Scientist: A lone histidine is the only aromatic residue in this site on a DUF3253 domain-containing protein from Bacteroidota, and the binder is a nanobody.

The target sequence is MQHDEKIANTILSTAIHRGSQKSTCPSEIARMLFPDDWREHMKDVLAVAIDLHHEGSVVITQKGTPVDVENIKGPVRIKIA

The starting nanobody is QVQLVESGGGVVQAGGSLRLSCAASGSNVVFLQMAWYRQAPGNVRRLVAAIIIALDLINYEDSVRGRFTISRDNAENTVSLQMNSLKPEDTAIYYCNVHVLLLSRGKLLESWGQGTQVTVSS

The predicted pose of the binder on its target:
Amino acid sequence: MQHDEKIANTILSTAIHRGSQKSTCPSEIARMLFPDDWREHMKDVLAVAIDLHHEGSVVITQKGTPVDVENIKGPVRIKIA
Amino acid sequence: QVQLVESGGGVVQAGGSLRLSCAASGSNVVFLQMAWYRQAPGNVRRLVAAIIIALDLINYEDSVRGRFTISRDNAENTVSLQMNSLKPEDTAIYYCNVHVLLLSRGKLLESWGQGTQVTVSS
């Protein structure tokens, strides 16, 4: 739970900082929080991003288009909703 | 809800200094970003400086870099803007802005202060 809160705060702060015209991604967030083993945390970051999407705080996209969060394949971007 | 109380504005001669303060209050919230914006007459509101709390980063508009310093009191939810070497073009209404996460709902909220006038005379 503490990792989930820190992940959420970092996703939201990064997305706010980037503004509505730019985005971030799960690997960038993971590298910020877990620089030594970021690949091992990618699933956690994505799961938190999906929770934030369901709450209306972020939009998850691929190639600029919102994705079906139940069937994500490949790299995604995260932006402020 | 988050309440913002701004103070410290006023009239100052060019080359002078002012310190703006914004006390933020609210229960069950996490502050994600604290910022100052300004709006000169006939212009849009623009970012002056921001603290991105979770990233431990500070961002400044280019025209104020080196002259203005944004800071946050760790013990209190107060953000300040120290404005040195003031110029007439810094004349504007300055607004405190915060982004918070409401813990009870996991919801992002943006809140604005009422604004404080800064006037720099030559």
């Amino acid at each position: 739970m503490q990792h989930d809160e820190k992940i959420a705060n970092t996703i939201l702060s990064t997305a706010i900082h980037r503004g509505s015209q730019k985005s971030t991604c799960p690997s960038e967030i993971a590298r910020m929080l877990f620089p030594d083993d970021w690949r091992e945390h990618m699933k956690d970051v994505l799961a938190v991003a999906i929770d934030l999407h369901h709450e209306g705080s972020v939009v998850i996209t691929q190639k600029g288009t919102p994705v079906d969060v139940e069937n994500i394949k490949g790299p995604v971007r995260i932006k402020i909703a | 809800q988050v309440q913002l109380v701004e103070s410290g504005g006023g009239v100052v001669q060019a080359g002078g200094s002012l310190r703006l303060s914004c006390a933020a209050s609210g229960s069950n919230v996490v502050f994600l970003q604290m910022a100052w914006y300004r709006q000169a007459p006939g212009n849009v509101r623009r970012l002056v400086a921001a603290i991105i709390i979770a990233l431990d980063l500070i961002n400044y508009e280019d025209s104020v870099r080196g002259r203005f310093t944004i800071s946050r009191d760790n013990a209190e939810n107060t953000v300040s803007l120290q404005m040195n070497s003031l110029k007439p073009e810094d004349t504007a209404i300055y607004y405190c802005n915060v982004h918070v996460l409401l813990l009870s709902r996991g919801k992002l909220l943006e809140s604005w202060g009422q604004g404080t006038q800064v006037t720099v005379s030559s």

Colleague: Numbering runs sequentially along each chain. The structures and outcomes here all come from prediction, not measurement. The starting nanobody, our first parent sequence, has no reliable pose, so its contacts are unknown.

Scientist: Does L to R at position 32 in CDR1, with L to F at position 101 in CDR3, undermine the parent sequence?

Colleague: Yes, predicted binding falls. The pose stays uncertain, so contacts offer no explanation.

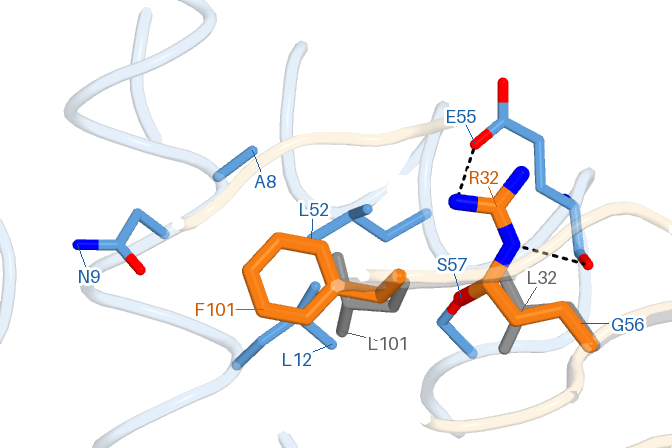
L to R at 32 and L to F at 101 near target N9, L12 and E55, binders overlaid, with old side chains gray, new ones orange and target residues blue. Throughout, dashed lines are the polar contacts of just the one model drawn; the text goes by what most predictions agree on, which may be fewer bonds.

Scientist: What happens to binding with L to T at position 57, in CDR2?

Colleague: It likely goes down. The smaller, more polar residue leaves the placement unresolved.

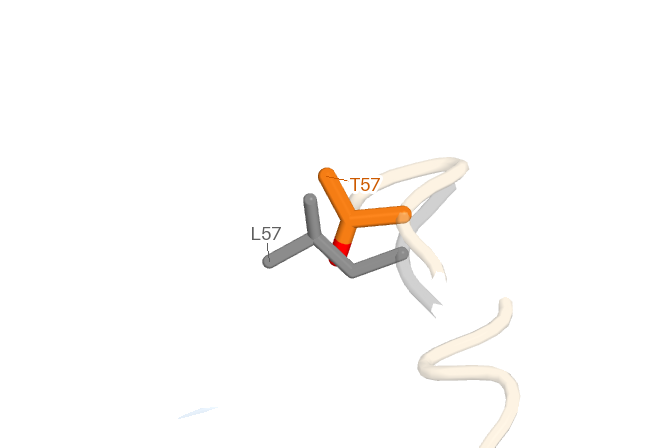
L to T at 57, with no target residue close enough to draw.

Scientist: Are I to P at position 52 and L to D at position 55 expected to increase affinity?

Colleague: No, a decrease is expected. CDR2 gives up two hydrophobic side chains, and no dependable pose emerges.

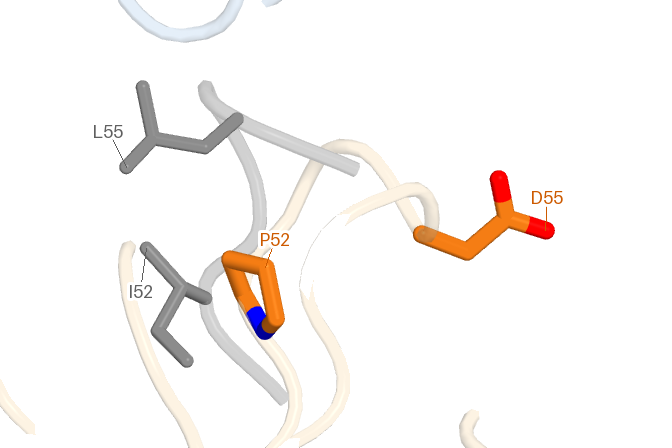
I to P at 52 and L to D at 55, binders overlaid, with no target residue in range.

Scientist: Does L to I at position 108, in CDR3, set the parent sequence back?

Colleague: Yes, in the prediction. Only the branching moves, and without a trustworthy pose the reason is unclear.

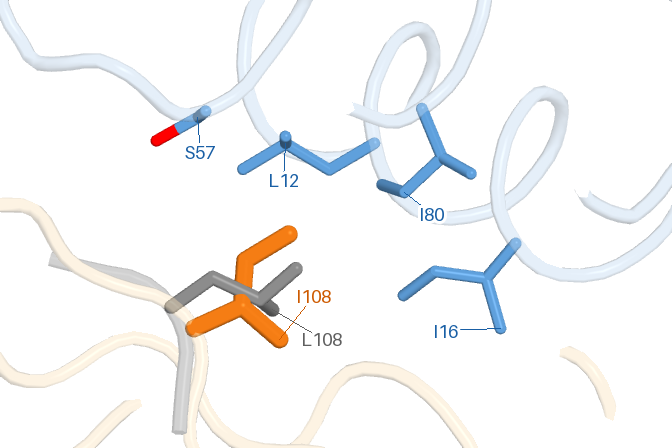
L to I at 108 near target L12, I16 and I80.

Scientist: What happens with H to L at position 99 and L to R at position 108?

Colleague: Binding likely drops, and this CDR3 mutant still has no settled placement.

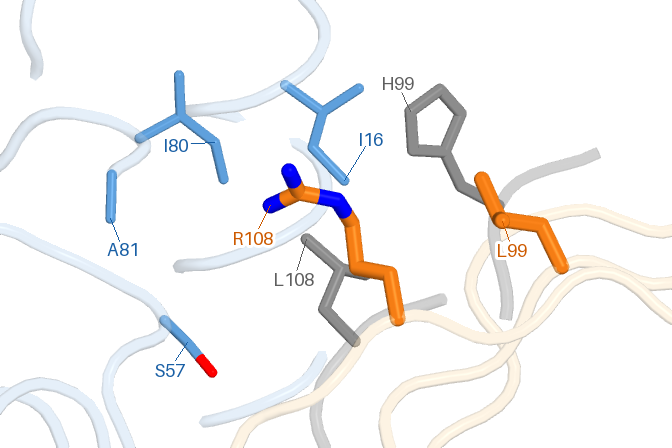
H to L at 99 and L to R at 108 near target I16, S57 and I80.

Scientist: Should L to W at position 55 raise affinity?

Colleague: No, it is expected to lower it. The large ring brings no clear pose.

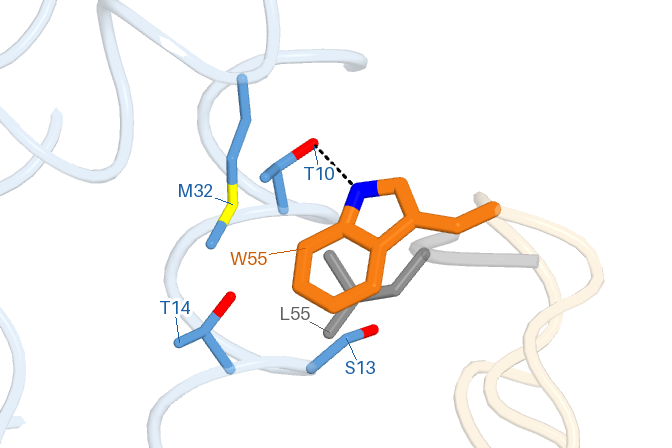
L to W at 55 near target T10, S13 and T14.

Scientist: Do N to W at position 59, H to G at position 99 and G to P at position 106 undermine the parent sequence?

Colleague: Yes, modelled binding weakens. With the pose uncertain, no single change can be blamed.

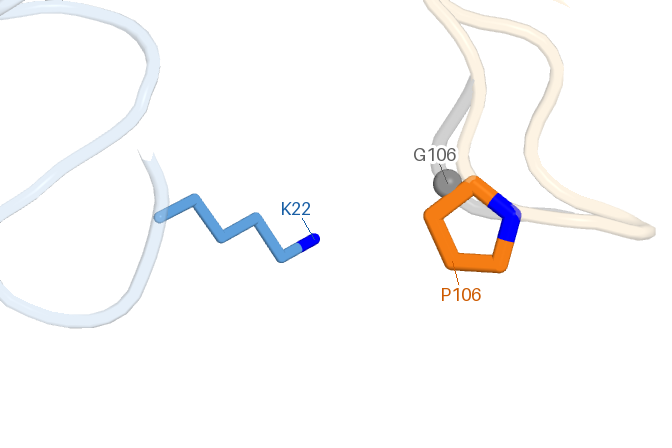
G to P at 106 near target K22, binders overlaid.

Scientist: What happens with L to S at position 103, in CDR3?

Colleague: Binding likely goes up, and this mutant becomes the parent sequence. A credible pose appears, yet S103 makes no consistent contact. Perhaps a small polar residue suits the loop better, but the contacts don't establish that.

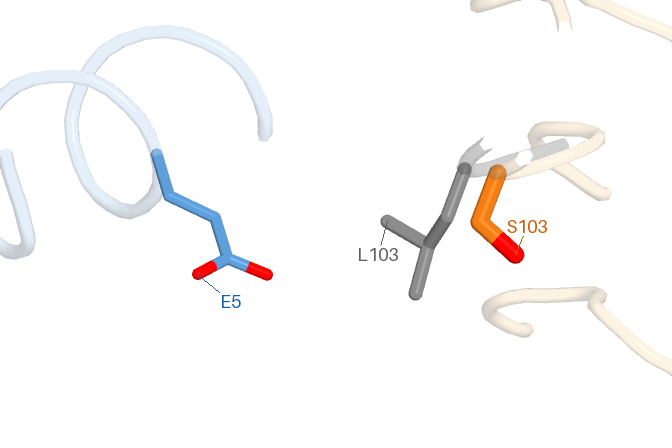
L to S at 103 near target E5.

Scientist: Binder V30 grazes target N9, and binder H99 rests against target I16. Are V to T at position 30 and H to Q at position 99 expected to increase affinity?

Colleague: No, little difference is expected, so the parent sequence stays. T30 brushes target E5 and N9, and Q99 still meets I16, leaving the contacts much alike.

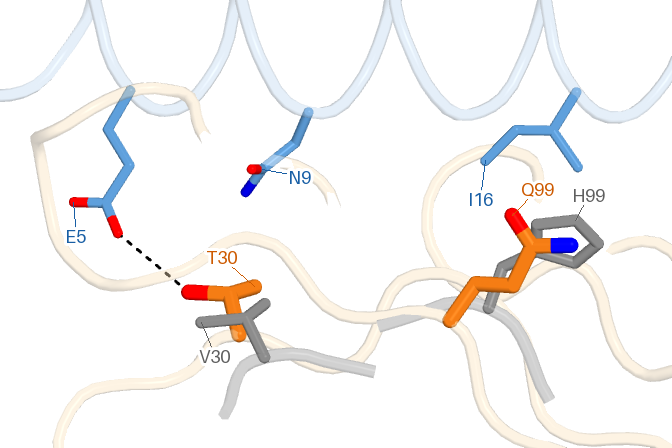
V to T at 30 and H to Q at 99 near target E5, N9 and I16.

Scientist: Binder I52 lies against target S13 and H17, and binder L101 against target L12. Do I to L at position 52 and L to F at position 101 undermine that?

Colleague: Yes, predicted binding falls sharply and the pose becomes unreliable. Either side chain's shape may fit the helical surface poorly.

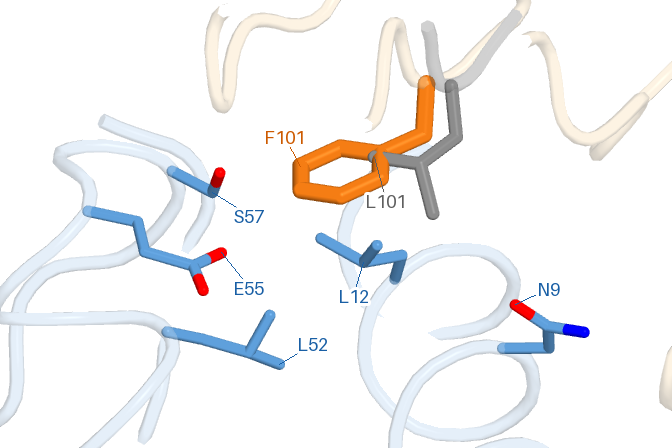
L to F at 101 near target N9, L12 and L52.

Scientist: What happens with H to Q at position 99 alone, replacing the ring that meets target I16?

Colleague: Binding likely goes down, and the pose loses definition. The same change was tolerated alongside T30, so its effect seems to depend on context.

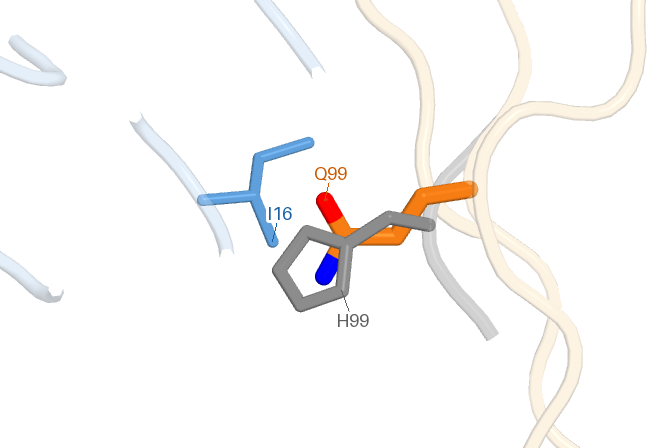
H to Q at 99 near target I16.

Scientist: Should V to T at position 30 alone, where valine skims target N9, increase affinity?

Colleague: No, it is expected to stay level, and we keep valine. Threonine is similar in shape and only grazes target E5 and N9, which may explain the indifference.

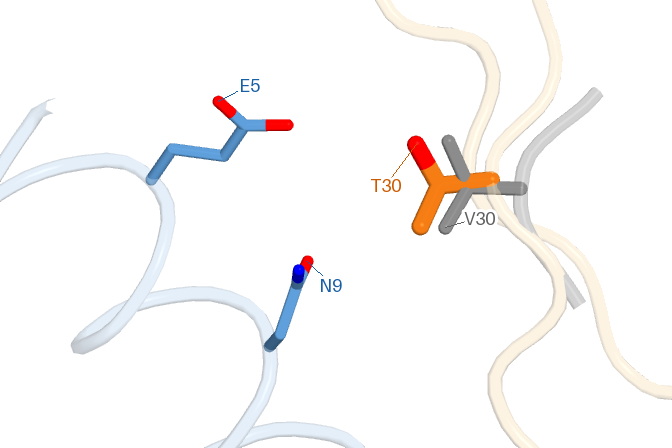
V to T at 30 near target E5 and N9.

Scientist: Binder L32 sits against target N9, L12 and I16, and binder L55 against T10 and S13. Do L to M at position 32 and L to F at position 55 undermine that?

Colleague: Yes, predicted binding weakens and the placement turns uncertain. Both replacements are hydrophobic, so shape probably matters at one position or both.

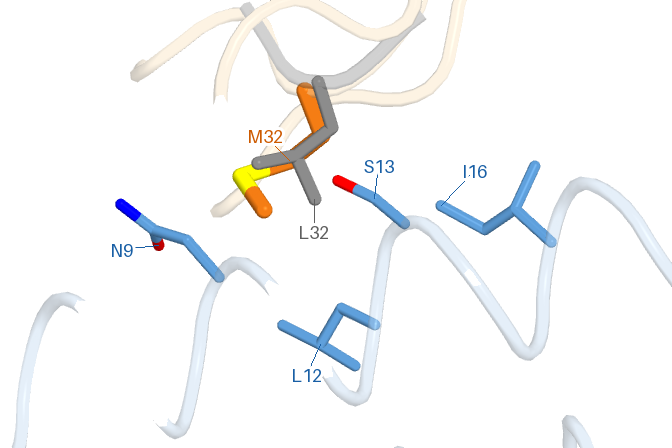
L to M at 32 near target N9, L12 and I16.

Scientist: Binder A54 touches target N9, binder L57 has no lasting contact, and binder G106 skims target E55 and S57. What happens with A to L at position 54, L to T at position 57 and G to L at position 106?

Colleague: Binding likely rises greatly, and all three changes enter the parent sequence. L54 spans target N9, T10 and S13, T57 meets H17, and L106 reaches D4. Binder Q33 and I52 gain target I16, and L55 gains H17, while N59 loses H17, L101 loses L12 and L108 loses I16.

Broader coverage of the helix may explain the gain, since leucine can pack against polar side chains too. No change earns sole credit, and T57 alone fared worse in the starting nanobody.

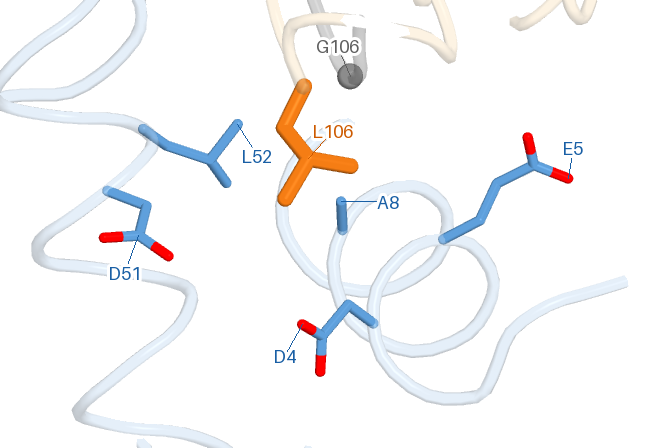
G to L at 106 near target D4, E5 and A8, binders overlaid.

Scientist: Binder D56 has no stable contact, and H99 still meets target I16. Are D to G at position 56 and H to Q at position 99 expected to increase affinity?

Colleague: Yes, an increase is expected, and both carry forward. G56 makes no regular contact, Q99 keeps target I16, and binder Q33 loses it. The contacts don't explain the gain, though glycine might ease the CDR2 turn.

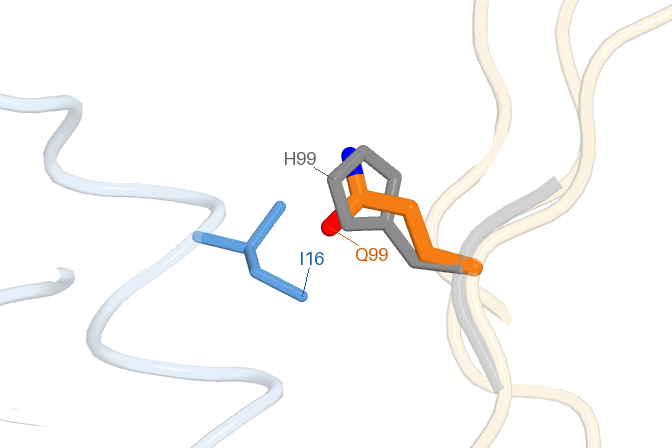
H to Q at 99 near target I16.

Scientist: Binder L54 covers target N9, T10 and S13. Does L to W at position 54 undermine that?

Colleague: Yes, predicted binding drops steeply. W54 keeps those neighbours, adds target K6 and hydrogen-bonds to T10. But binder V30 loses target E5, and L101 trades A8 and N9 for L12. The bulky ring may shift the nanobody, at a cost that new CDR3 hydrogen bonds to target E55 and S57 don't repay.

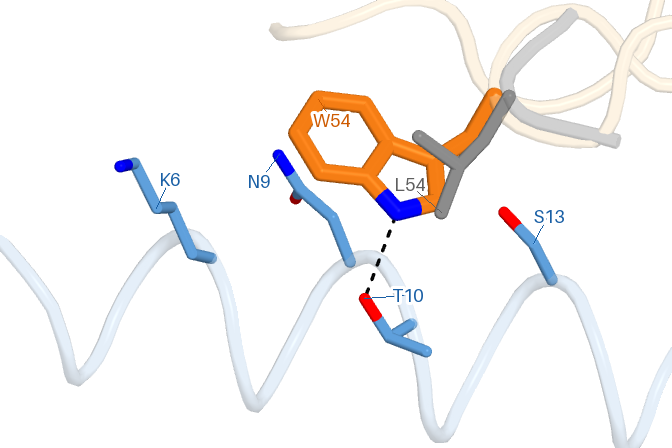
L to W at 54 near target K6, N9, T10 and S13.

Scientist: Binder L101 lies on target A8 and N9. What happens with L to H at position 101?

Colleague: Binding likely falls a long way. H101 hydrogen-bonds to target N9 and touches L12. Despite some gains elsewhere, binder S103 loses a hydrogen bond to target E5, V30 loses its packing there, and K107 no longer packs against E55. A ring may sit badly beside target A8, which would also fit both F101 mutants.

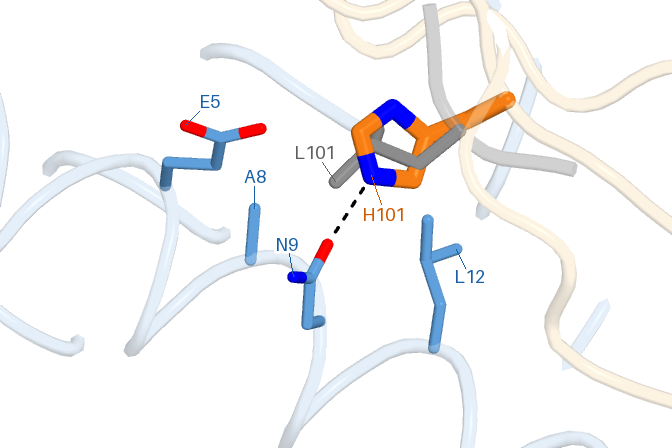
L to H at 101 near target E5, A8, N9 and L12.

Scientist: Binder N28 has no persistent contact, V30 now rests on target E5, and L54 covers N9, T10 and S13. Should N to G at position 28, V to T at position 30 and L to P at position 54 increase affinity?

Colleague: No, a large decrease is expected. G28 finds no partner, T30 only brushes target E5 and N9, and P54 keeps just S13. Binder L101 again trades target A8 and N9 for L12, and L108 loses I80. Proline's short reach and rigidity are plausible causes, but it isn't tested alone.

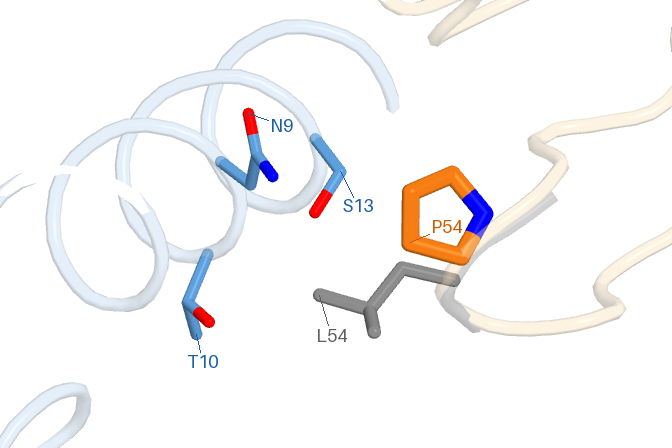
L to P at 54 near target N9, T10 and S13.

Scientist: With binder L54 on that same patch, T57 on target H17 and S104 making no firm contact, do L to V at position 54, T to S at position 57 and S to T at position 104 undermine the parent sequence?

Colleague: Yes, modelled binding declines. V54 only skims target N9 and S13, S57 of the binder hardly reaches H17, and T104 finds no partner. The shorter side chains probably leave gaps.

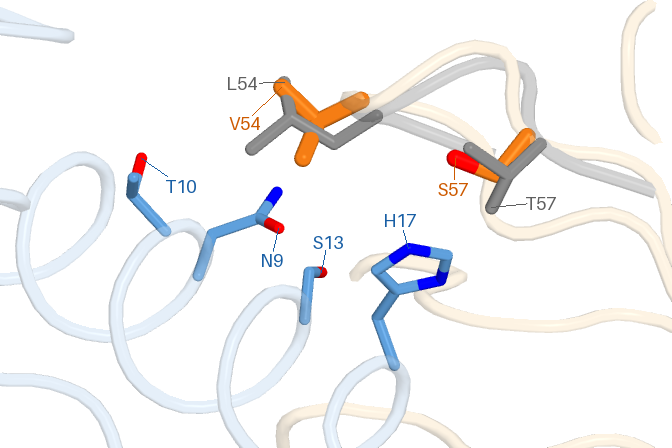
L to V at 54 and T to S at 57 near target N9, T10, S13 and H17.

Scientist: Which design is best overall, and what does this target want?

Colleague: The best carries L54, G56, T57, Q99, S103 and L106, with a confidently modelled interface and far better predicted binding than the start.

Its sequence is QVQLVESGGGVVQAGGSLRLSCAASGSNVVFLQMAWYRQAPGNVRRLVAAIIILLGTINYEDSVRGRFTISRDNAENTVSLQMNSLKPEDTAIYYCNVQVLLSSRLKLLESWGQGTQVTVSS

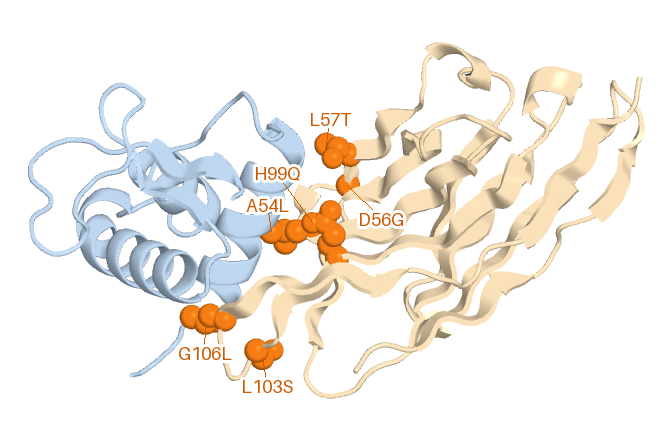
The final complex, target pale blue and nanobody pale orange, with changed side chains as orange spheres.

Colleague: The predictions favor aliphatic side chains along the target's helix: binder L32 on N9, L12 and I16, L54 on N9, T10 and S13, and L101 on A8 and N9. Binder I52, L55 and T57 gather around target H17, with Q99 on I16. Binder L108 covers target L12 and I80, and its backbone hydrogen-bonds to S57.

At the acidic residues, they favor binder S103 hydrogen-bonding to target E5, and R105 forming a salt bridge with E55, with K107 alongside. Binder V30 and L106 pack against target E5 and D4.

They disfavor aromatic rings at binder positions 54, 55 and 101 and, less certainly, short side chains at 54 and 57. Here, a snug fit appears to matter more than an added hydrogen bond.